Designing a nanobody against ribosomal protein L9

The target is eukaryotic 60S ribosomal protein L9, possibly a single domain of it: MIVGVTKGFEYKMRFVYAHFPINVTMANKGTRVEIRNFLGEKIVRVVECDPGVTVTRTVEVKDEIVLVGNDINCVSRTAALIQQICAVKRKDIRKFLDGIYVSAKGNVVKS

The starting nanobody, numbered sequentially along its chain: EVQLVESGGGLVQAGGSLRLSCVASGIIESDTALAWYRQPPGNERDWVATIIRDLPMYADSVKGRFTVSRDNAKNTLYLQMNSLEPEDTATYYCWDNPRNIWGQGTLVTVSS

Predicted complex (target, then binder):
Amino acid sequence: MIVGVTKGFEYKMRFVYAHFPINVTMANKGTRVEIRNFLGEKIVRVVECDPGVTVTRTVEVKDEIVLVGNDINCVSRTAALIQQICAVKRKDIRKFLDGIYVSAKGNVVKS
Amino acid sequence: EVQLVESGGGLVQAGGSLRLSCVASGIIESDTALAWYRQPPGNERDWVATIIRDLPMYADSVKGRFTVSRDNAKNTLYLQMNSLEPEDTATYYCWDNPRNIWGQGTLVTVSS
């Protein structure tokens, strides 16, 4: 048997913020991501995951979520949505580094 | 309740162009992600394009040929399809991502 991933791709994402801790919660068994307190705003930013992708909070790592799915395109697209929903291009806020960013890409290894 | 209705599909020769519309029956918030998917005959639904506010994203297979846009005053999402190929033949669906609501679809047939 070939050692390695039998299925599953994994993207890790880290929260970056200077003053307002970003609050991320998951609903619907990890398929709906709700992002609160981004730059202190009261609006809730919502991302529905692509089919087959689930999001969980890392227990041991603060301010991190993990995306898992069996299709790398679905996983990467969901990660792009999460990152882009925290980007506000209508105003020049690129001076702020606050957001949720991909920190690692890999495979889910099951033995 | 928001409903999405696609239109603009039809028969077109390869190399041709079509513009699809997706009209919402209610207000679409400007900050929401809206998307186009397509389902080729006998196949699964594939992602085509997504727009968040004014930031588009595209599948590699349609980059440079398709343009997604939105007109929030009309609660309408558009897909401009140029340089159409027979492989673009599919039923095209719009998706309101945060509400998880799909339209009924519009058929696009590209003949050689």

All structures and effects on binding here come from a computer model's assessment of the interface, not from experiment.

In the nanobody's CDR3, N97 lies against target E48 and hydrogen-bonds to its backbone. What does N97S do?

Result: The design scores below the starting nanobody, which remains the incumbent, or best design so far. The model cannot place the variant reliably. Serine is also polar, but may be too short to reach the backbone of that target strand.

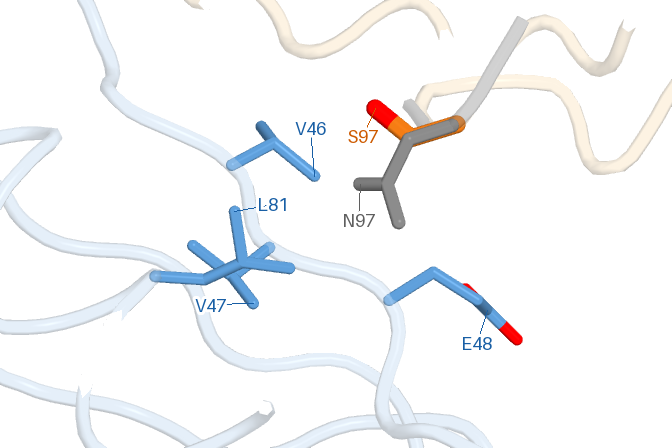
N97S overlaid on the earlier pose near target V46, V47, E48 and L81, with the old side chain gray, the new one orange and target residues blue. Throughout, dashed lines are the polar contacts of just the one model drawn; the text follows the consensus of the predictions, so the two can differ.

A33, in CDR1, only grazes L81 on a target helix. How does A33P fare?

Result: The substitution is predicted to be harmful, and A33 stays. No dependable binding arrangement emerges. Proline restricts the backbone and removes its amide hydrogen, which may distort this end of the loop.

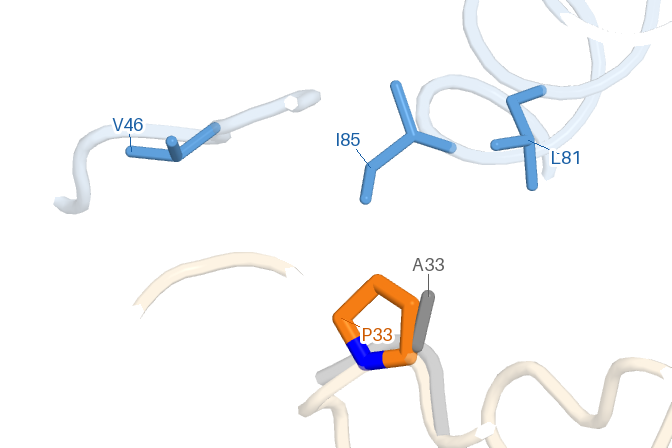
A33P overlaid on the earlier pose near target V46, L81 and I85.

D31 in CDR1 brushes target I43 and I85. In CDR3, W95 and N97 rest on target E48, while P98 touches target V46 and hydrogen-bonds through its backbone to target R32. What follows from D31L/W95F/N97A/P98Y?

Result: The modelled interface deteriorates, and the set is dropped. The binder's position becomes uncertain. Alanine cannot reproduce N97's side-chain hydrogen bond, but no single substitution can be blamed.

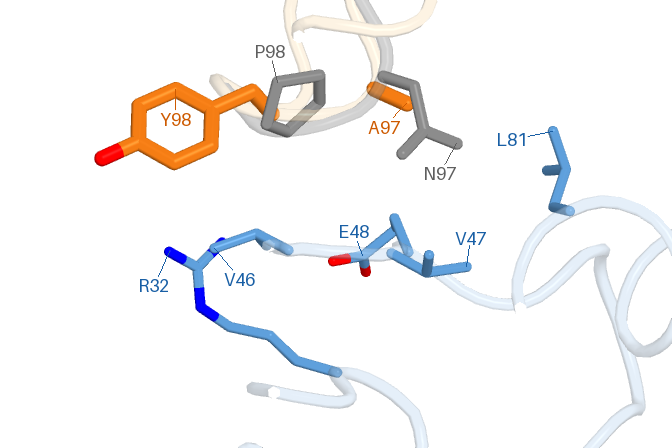
N97A and P98Y overlaid on the earlier pose near target R32, V46, V47, E48 and L81.

What about P98V alone, replacing the proline that meets target V46 and R32?

Result: This design scores below the incumbent and has no well-defined pose. Valine might seem a natural partner for target V46, but its branching close to the backbone may not suit the shape of CDR3.

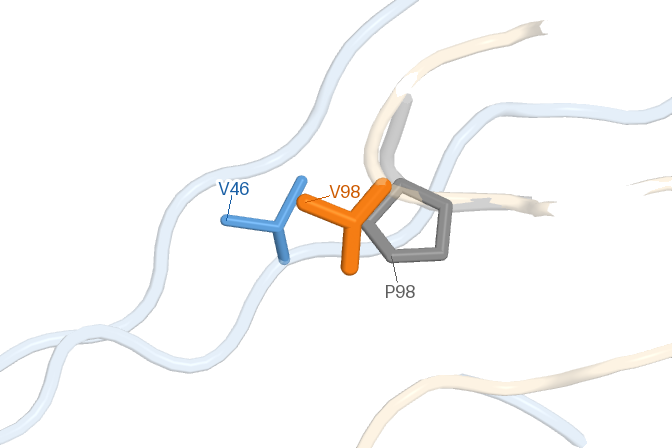
P98V overlaid on the earlier pose near target V46.

L55, in CDR2, makes faint contact with Q84 on the target helix. What happens with L55R?

Result: The modelled interface improves, and this design becomes the incumbent. R55 hydrogen-bonds to target Q84. A polar side chain probably suits that glutamine's amide better than leucine, which cannot bond to it.

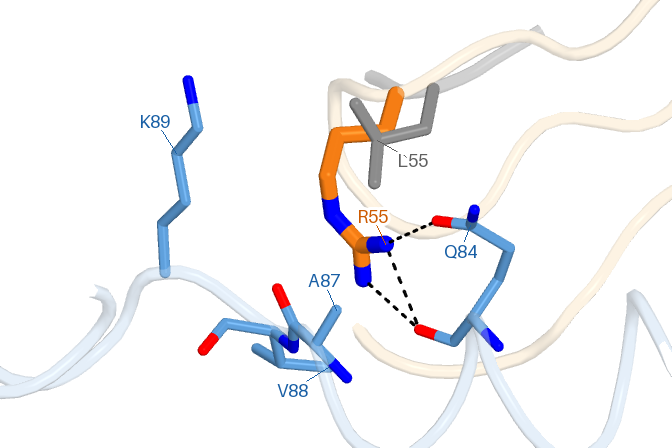
L55R near target Q84, A87, V88 and K89.

N100, in CDR3, sits against target E48. How does N100L compare?

Result: It scores far below the incumbent, so N100 is kept. The model no longer settles on a complex. Leucine resembles asparagine in size, but a greasy group is probably a poor neighbor for a charged glutamate.

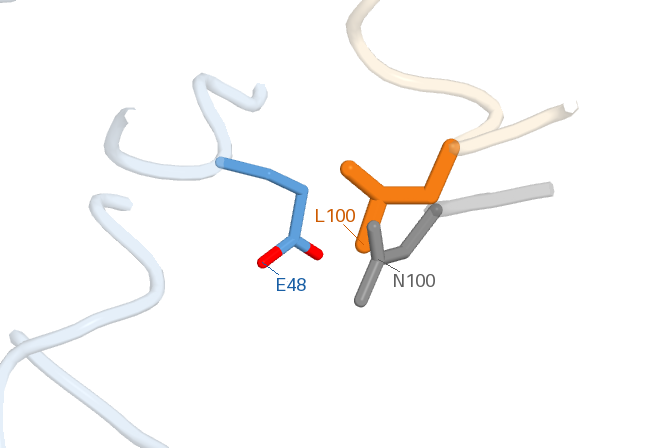
N100L near target E48.

T50, in CDR2, just reaches target L81. What is the effect of T50L?

Result: The design is predicted to bind much more weakly and is set aside. Its docking is uncertain. Pairing leucines is chemically reasonable, but there may be no room here for the larger side chain.

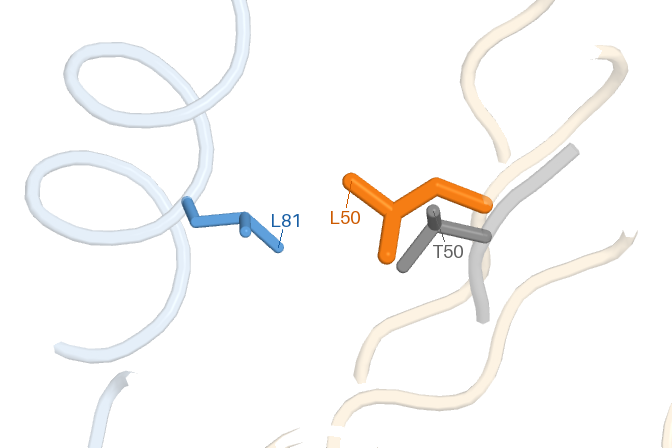
T50L near target L81.

Back in CDR1, A33 has only slight contact with target L81. What does A33I do?

Result: This design scores above the incumbent and takes its place. I33 nestles against target L81 and I85. These residues lie a turn apart on the helix, forming a hydrophobic patch that isoleucine probably covers better than alanine.

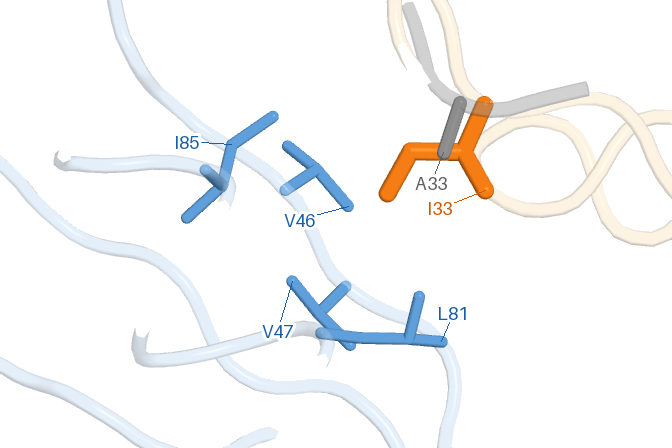
A33I near target V46, V47, L81 and I85.

Nearby, the nanobody's D31 skims target I85. How does D31S fare?

Result: The modelled interface deteriorates sharply, and D31 stays. The variant cannot be positioned with confidence. Such a faint contact does not explain so large a loss, though the acidic group might help shape CDR1.

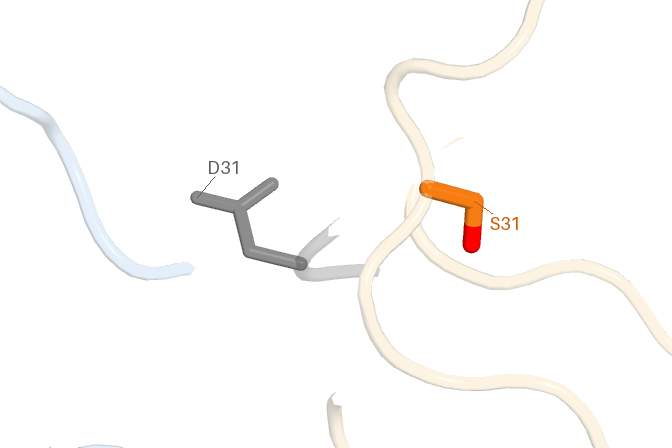
D31S overlaid on the earlier pose, with no target residue close enough to be drawn.

The nanobody's I33 presses against target L81 and I85. What happens with its isomer, in I33L?

Result: The swap is predicted to be very harmful, and I33 is retained. No reliable pose is found. Both residues are hydrophobic and equal in size, so shape probably matters: isoleucine branches one carbon closer to the backbone.

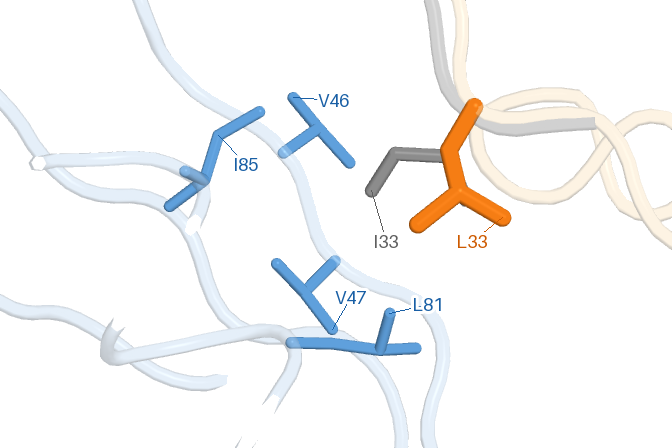
I33L overlaid on the earlier pose near target V46, V47, L81 and I85.

In CDR3, P98 still contacts target V46 and bonds through its backbone to target R32. What does P98I bring?

Result: The design scores well below the incumbent, with its placement unresolved. Isoleucine shares valine's early branch, strengthening the suspicion that this loop position dislikes that kind of hydrophobic side chain.

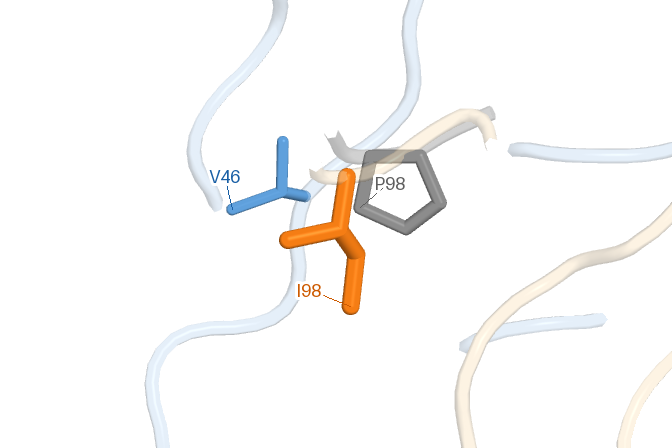
P98I overlaid on the earlier pose near target V46.

In the incumbent's current model, R55 of CDR2 only brushes target Q84. How does R55Y compare?

Result: Predicted binding is much weaker, so R55 stays. Y55 actually lies more fully against target Q84, and the contacts therefore do not explain the loss. A stiff aromatic ring may fit here less well than a flexible polar chain.

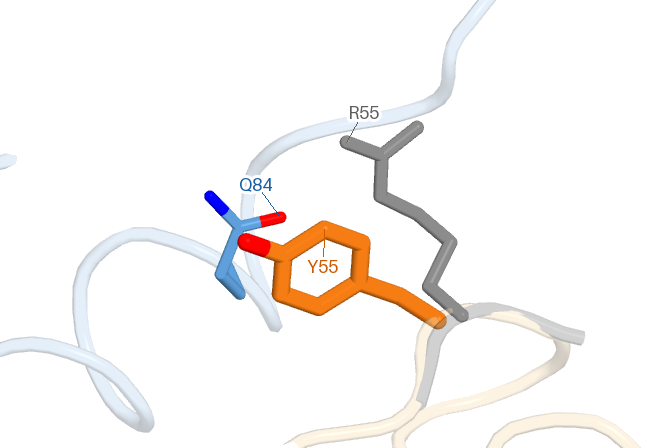
R55Y near target Q84.

And what of R55Q, at that same light contact with target Q84?

Result: The substitution is predicted to be harmless, but offers no clear gain, and the incumbent stands. Q55 grazes target Q84 and K89, while the nanobody's I33 picks up target V47. Position 55 apparently does not need a positive charge.

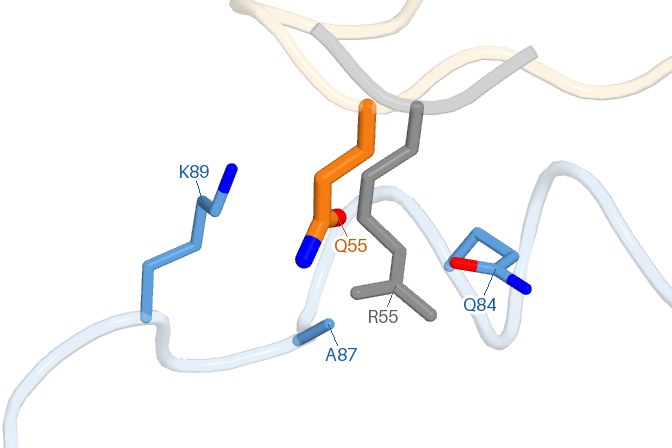
R55Q near target Q84, A87 and K89.

On the nanobody, D31 skims target I85, D54 in CDR2 forms a salt bridge with target K89, R55 brushes target Q84, and N97 bonds to the backbone of target E48. What follows from D31E/D54E/R55H/N97M?

Result: The modelled interface deteriorates badly, and none of these is adopted. The complex is poorly defined. Losing N97's hydrogen bond is a plausible cause, given N97S, but this design does not isolate it.

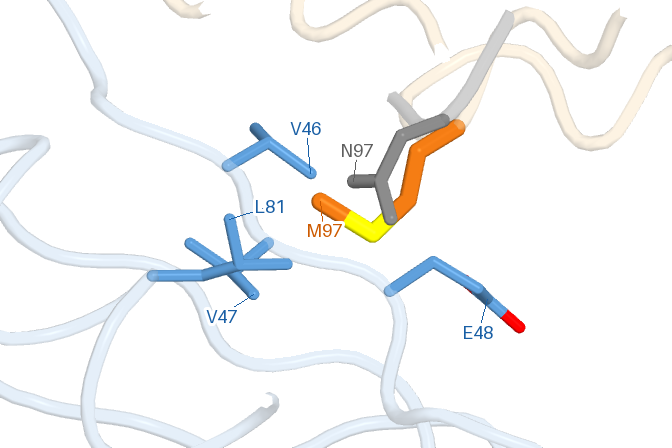
N97M overlaid on the earlier pose near target V46, V47, E48 and L81.

R53, in CDR2, lies against K89 in a target loop, bringing positive charges close together. What does R53Y do?

Result: The design scores far above the incumbent and replaces it. Y53 rests on target I85 and hydrogen-bonds to its backbone. Tyrosine probably helps both by removing the repulsion and by offering a ring for the hydrophobic surface, with a hydroxyl available for bonding.

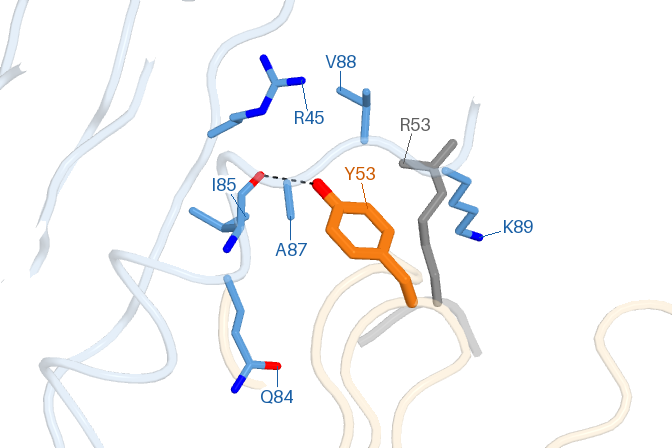
R53Y near target R45, Q84, I85, A87, V88 and K89.

In CDR3, N97 keeps its contact and hydrogen bond with target E48. How does N97H fare?

Result: It is predicted to be strongly harmful, and N97 remains. The model finds no convincing arrangement. Histidine can donate hydrogen bonds too, so the site seems to require asparagine's particular reach and geometry.

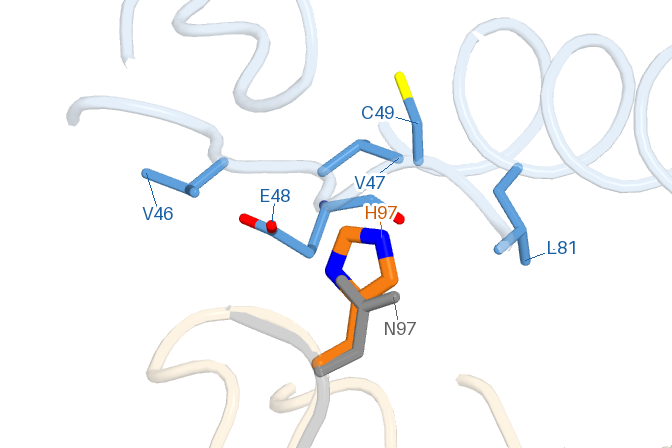
N97H overlaid on the earlier pose near target V46, V47, E48, C49 and L81.

With Y53 beside it, the nanobody's D54 now has no consistent contact with the target. What happens with D54S?

Result: The design scores about level with the incumbent, which is kept. S54 finds no lasting partner either. The earlier salt bridge to target K89 appears unnecessary in this setting.

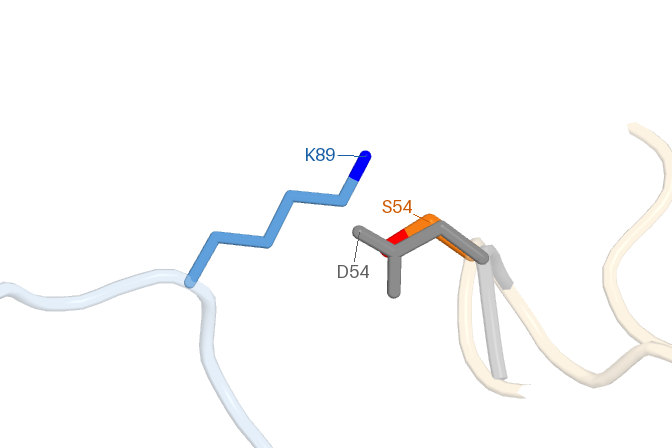
D54S near target K89.

The nanobody's D31 and D54 both lack stable target contacts, R55 grazes target Q84 and A87, and P98 meets target V46 and R32. What is the effect of D31E/D54S/R55D/P98R?

Result: This design is predicted to bind more tightly and becomes the incumbent. E31 reaches target I43. R98 preserves proline's contacts and adds a hydrogen bond to the backbone of target V44, while I33 gains target V47. S54 stays free, and D55 brushes target Q84. The longer side chains at 31 and 98 plausibly extend the interface, although neither is tested alone. Proline is evidently not essential at 98.

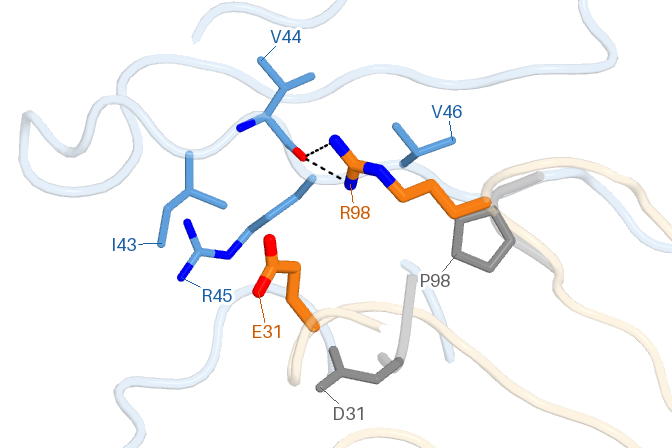
P98R and D31E near target I43, V44, R45 and V46.

In CDR2, Y53 bonds to the backbone of target I85 and contacts target I85, A87 and K89; S54 is free, and D55 skims target Q84. In CDR3, R98 engages target R32, V44 and V46. How does Y53L/S54R/D55R/R98N compare?

Result: It scores far below the incumbent and is discarded. L53 touches the same residues as tyrosine but loses the hydrogen bond, and N98 loses the bond to target V44. R54 gains a bond to the backbone of target K89, I33 trades target V47 for I85, and the nanobody's M57 meets target Q84. The lost bonds, or added positive charge near target K89, could be responsible, but their effects cannot be separated.

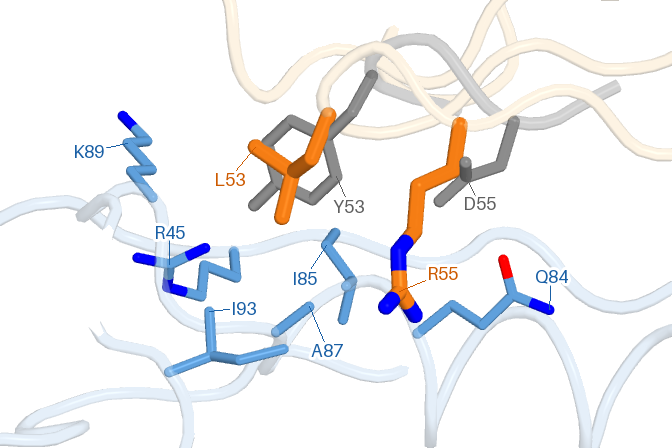
Y53L and D55R near target R45, Q84, I85, A87, K89 and I93.

The best design overall carries D31E/A33I/R53Y/D54S/L55D/P98R, scores far above the starting nanobody and has a confidently predicted interface: EVQLVESGGGLVQAGGSLRLSCVASGIIESETILAWYRQPPGNERDWVATIIYSDPMYADSVKGRFTVSRDNAKNTLYLQMNSLEPEDTATYYCWDNRRNIWGQGTLVTVSS

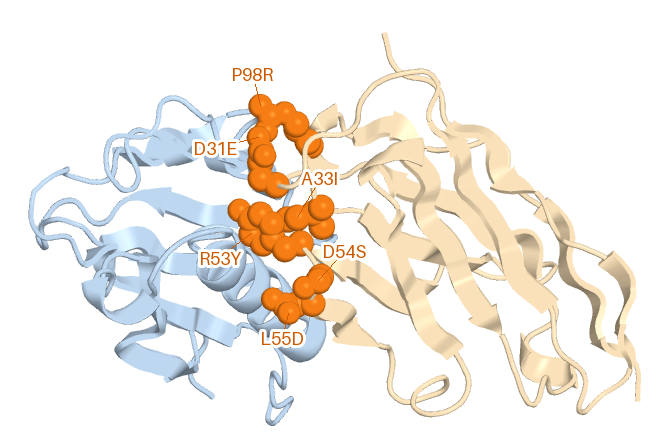
The whole final complex, with the target pale blue, the nanobody pale orange and side chains that differ from the start as orange spheres.

What does this target want from a binder? Along its helix, the predictions favor well-shaped hydrophobic contacts. Isoleucine at nanobody position 33 covers target L81 and V47, and tyrosine at 53 lies across target I85, A87 and K89 while bonding to the I85 backbone. The nanobody's W47 and M57 meet target R77, and I52 meets target Q84 and I85, though these nanobody residues are never varied.

Along the target stretch from I43 to E48, the predictions favor polar side chains, especially those able to bond to backbone. Keep N97 and N100 beside target E48, along with their neighbor W95. Arginine at 98 and glutamate at 31 are supported as part of a combination. Nanobody positions 54 and 55 are more forgiving, accepting aspartate or serine at 54 and several polar residues at 55.

The predictions argue against a positive charge at nanobody position 53, proline or leucine at 33, leucine at 50 or 100, valine or isoleucine at 98, tyrosine at 55, serine at 31, and every replacement tried for N97. Matching a side chain's general chemistry is rarely enough here, since the modelled interface is also sensitive to its length and shape.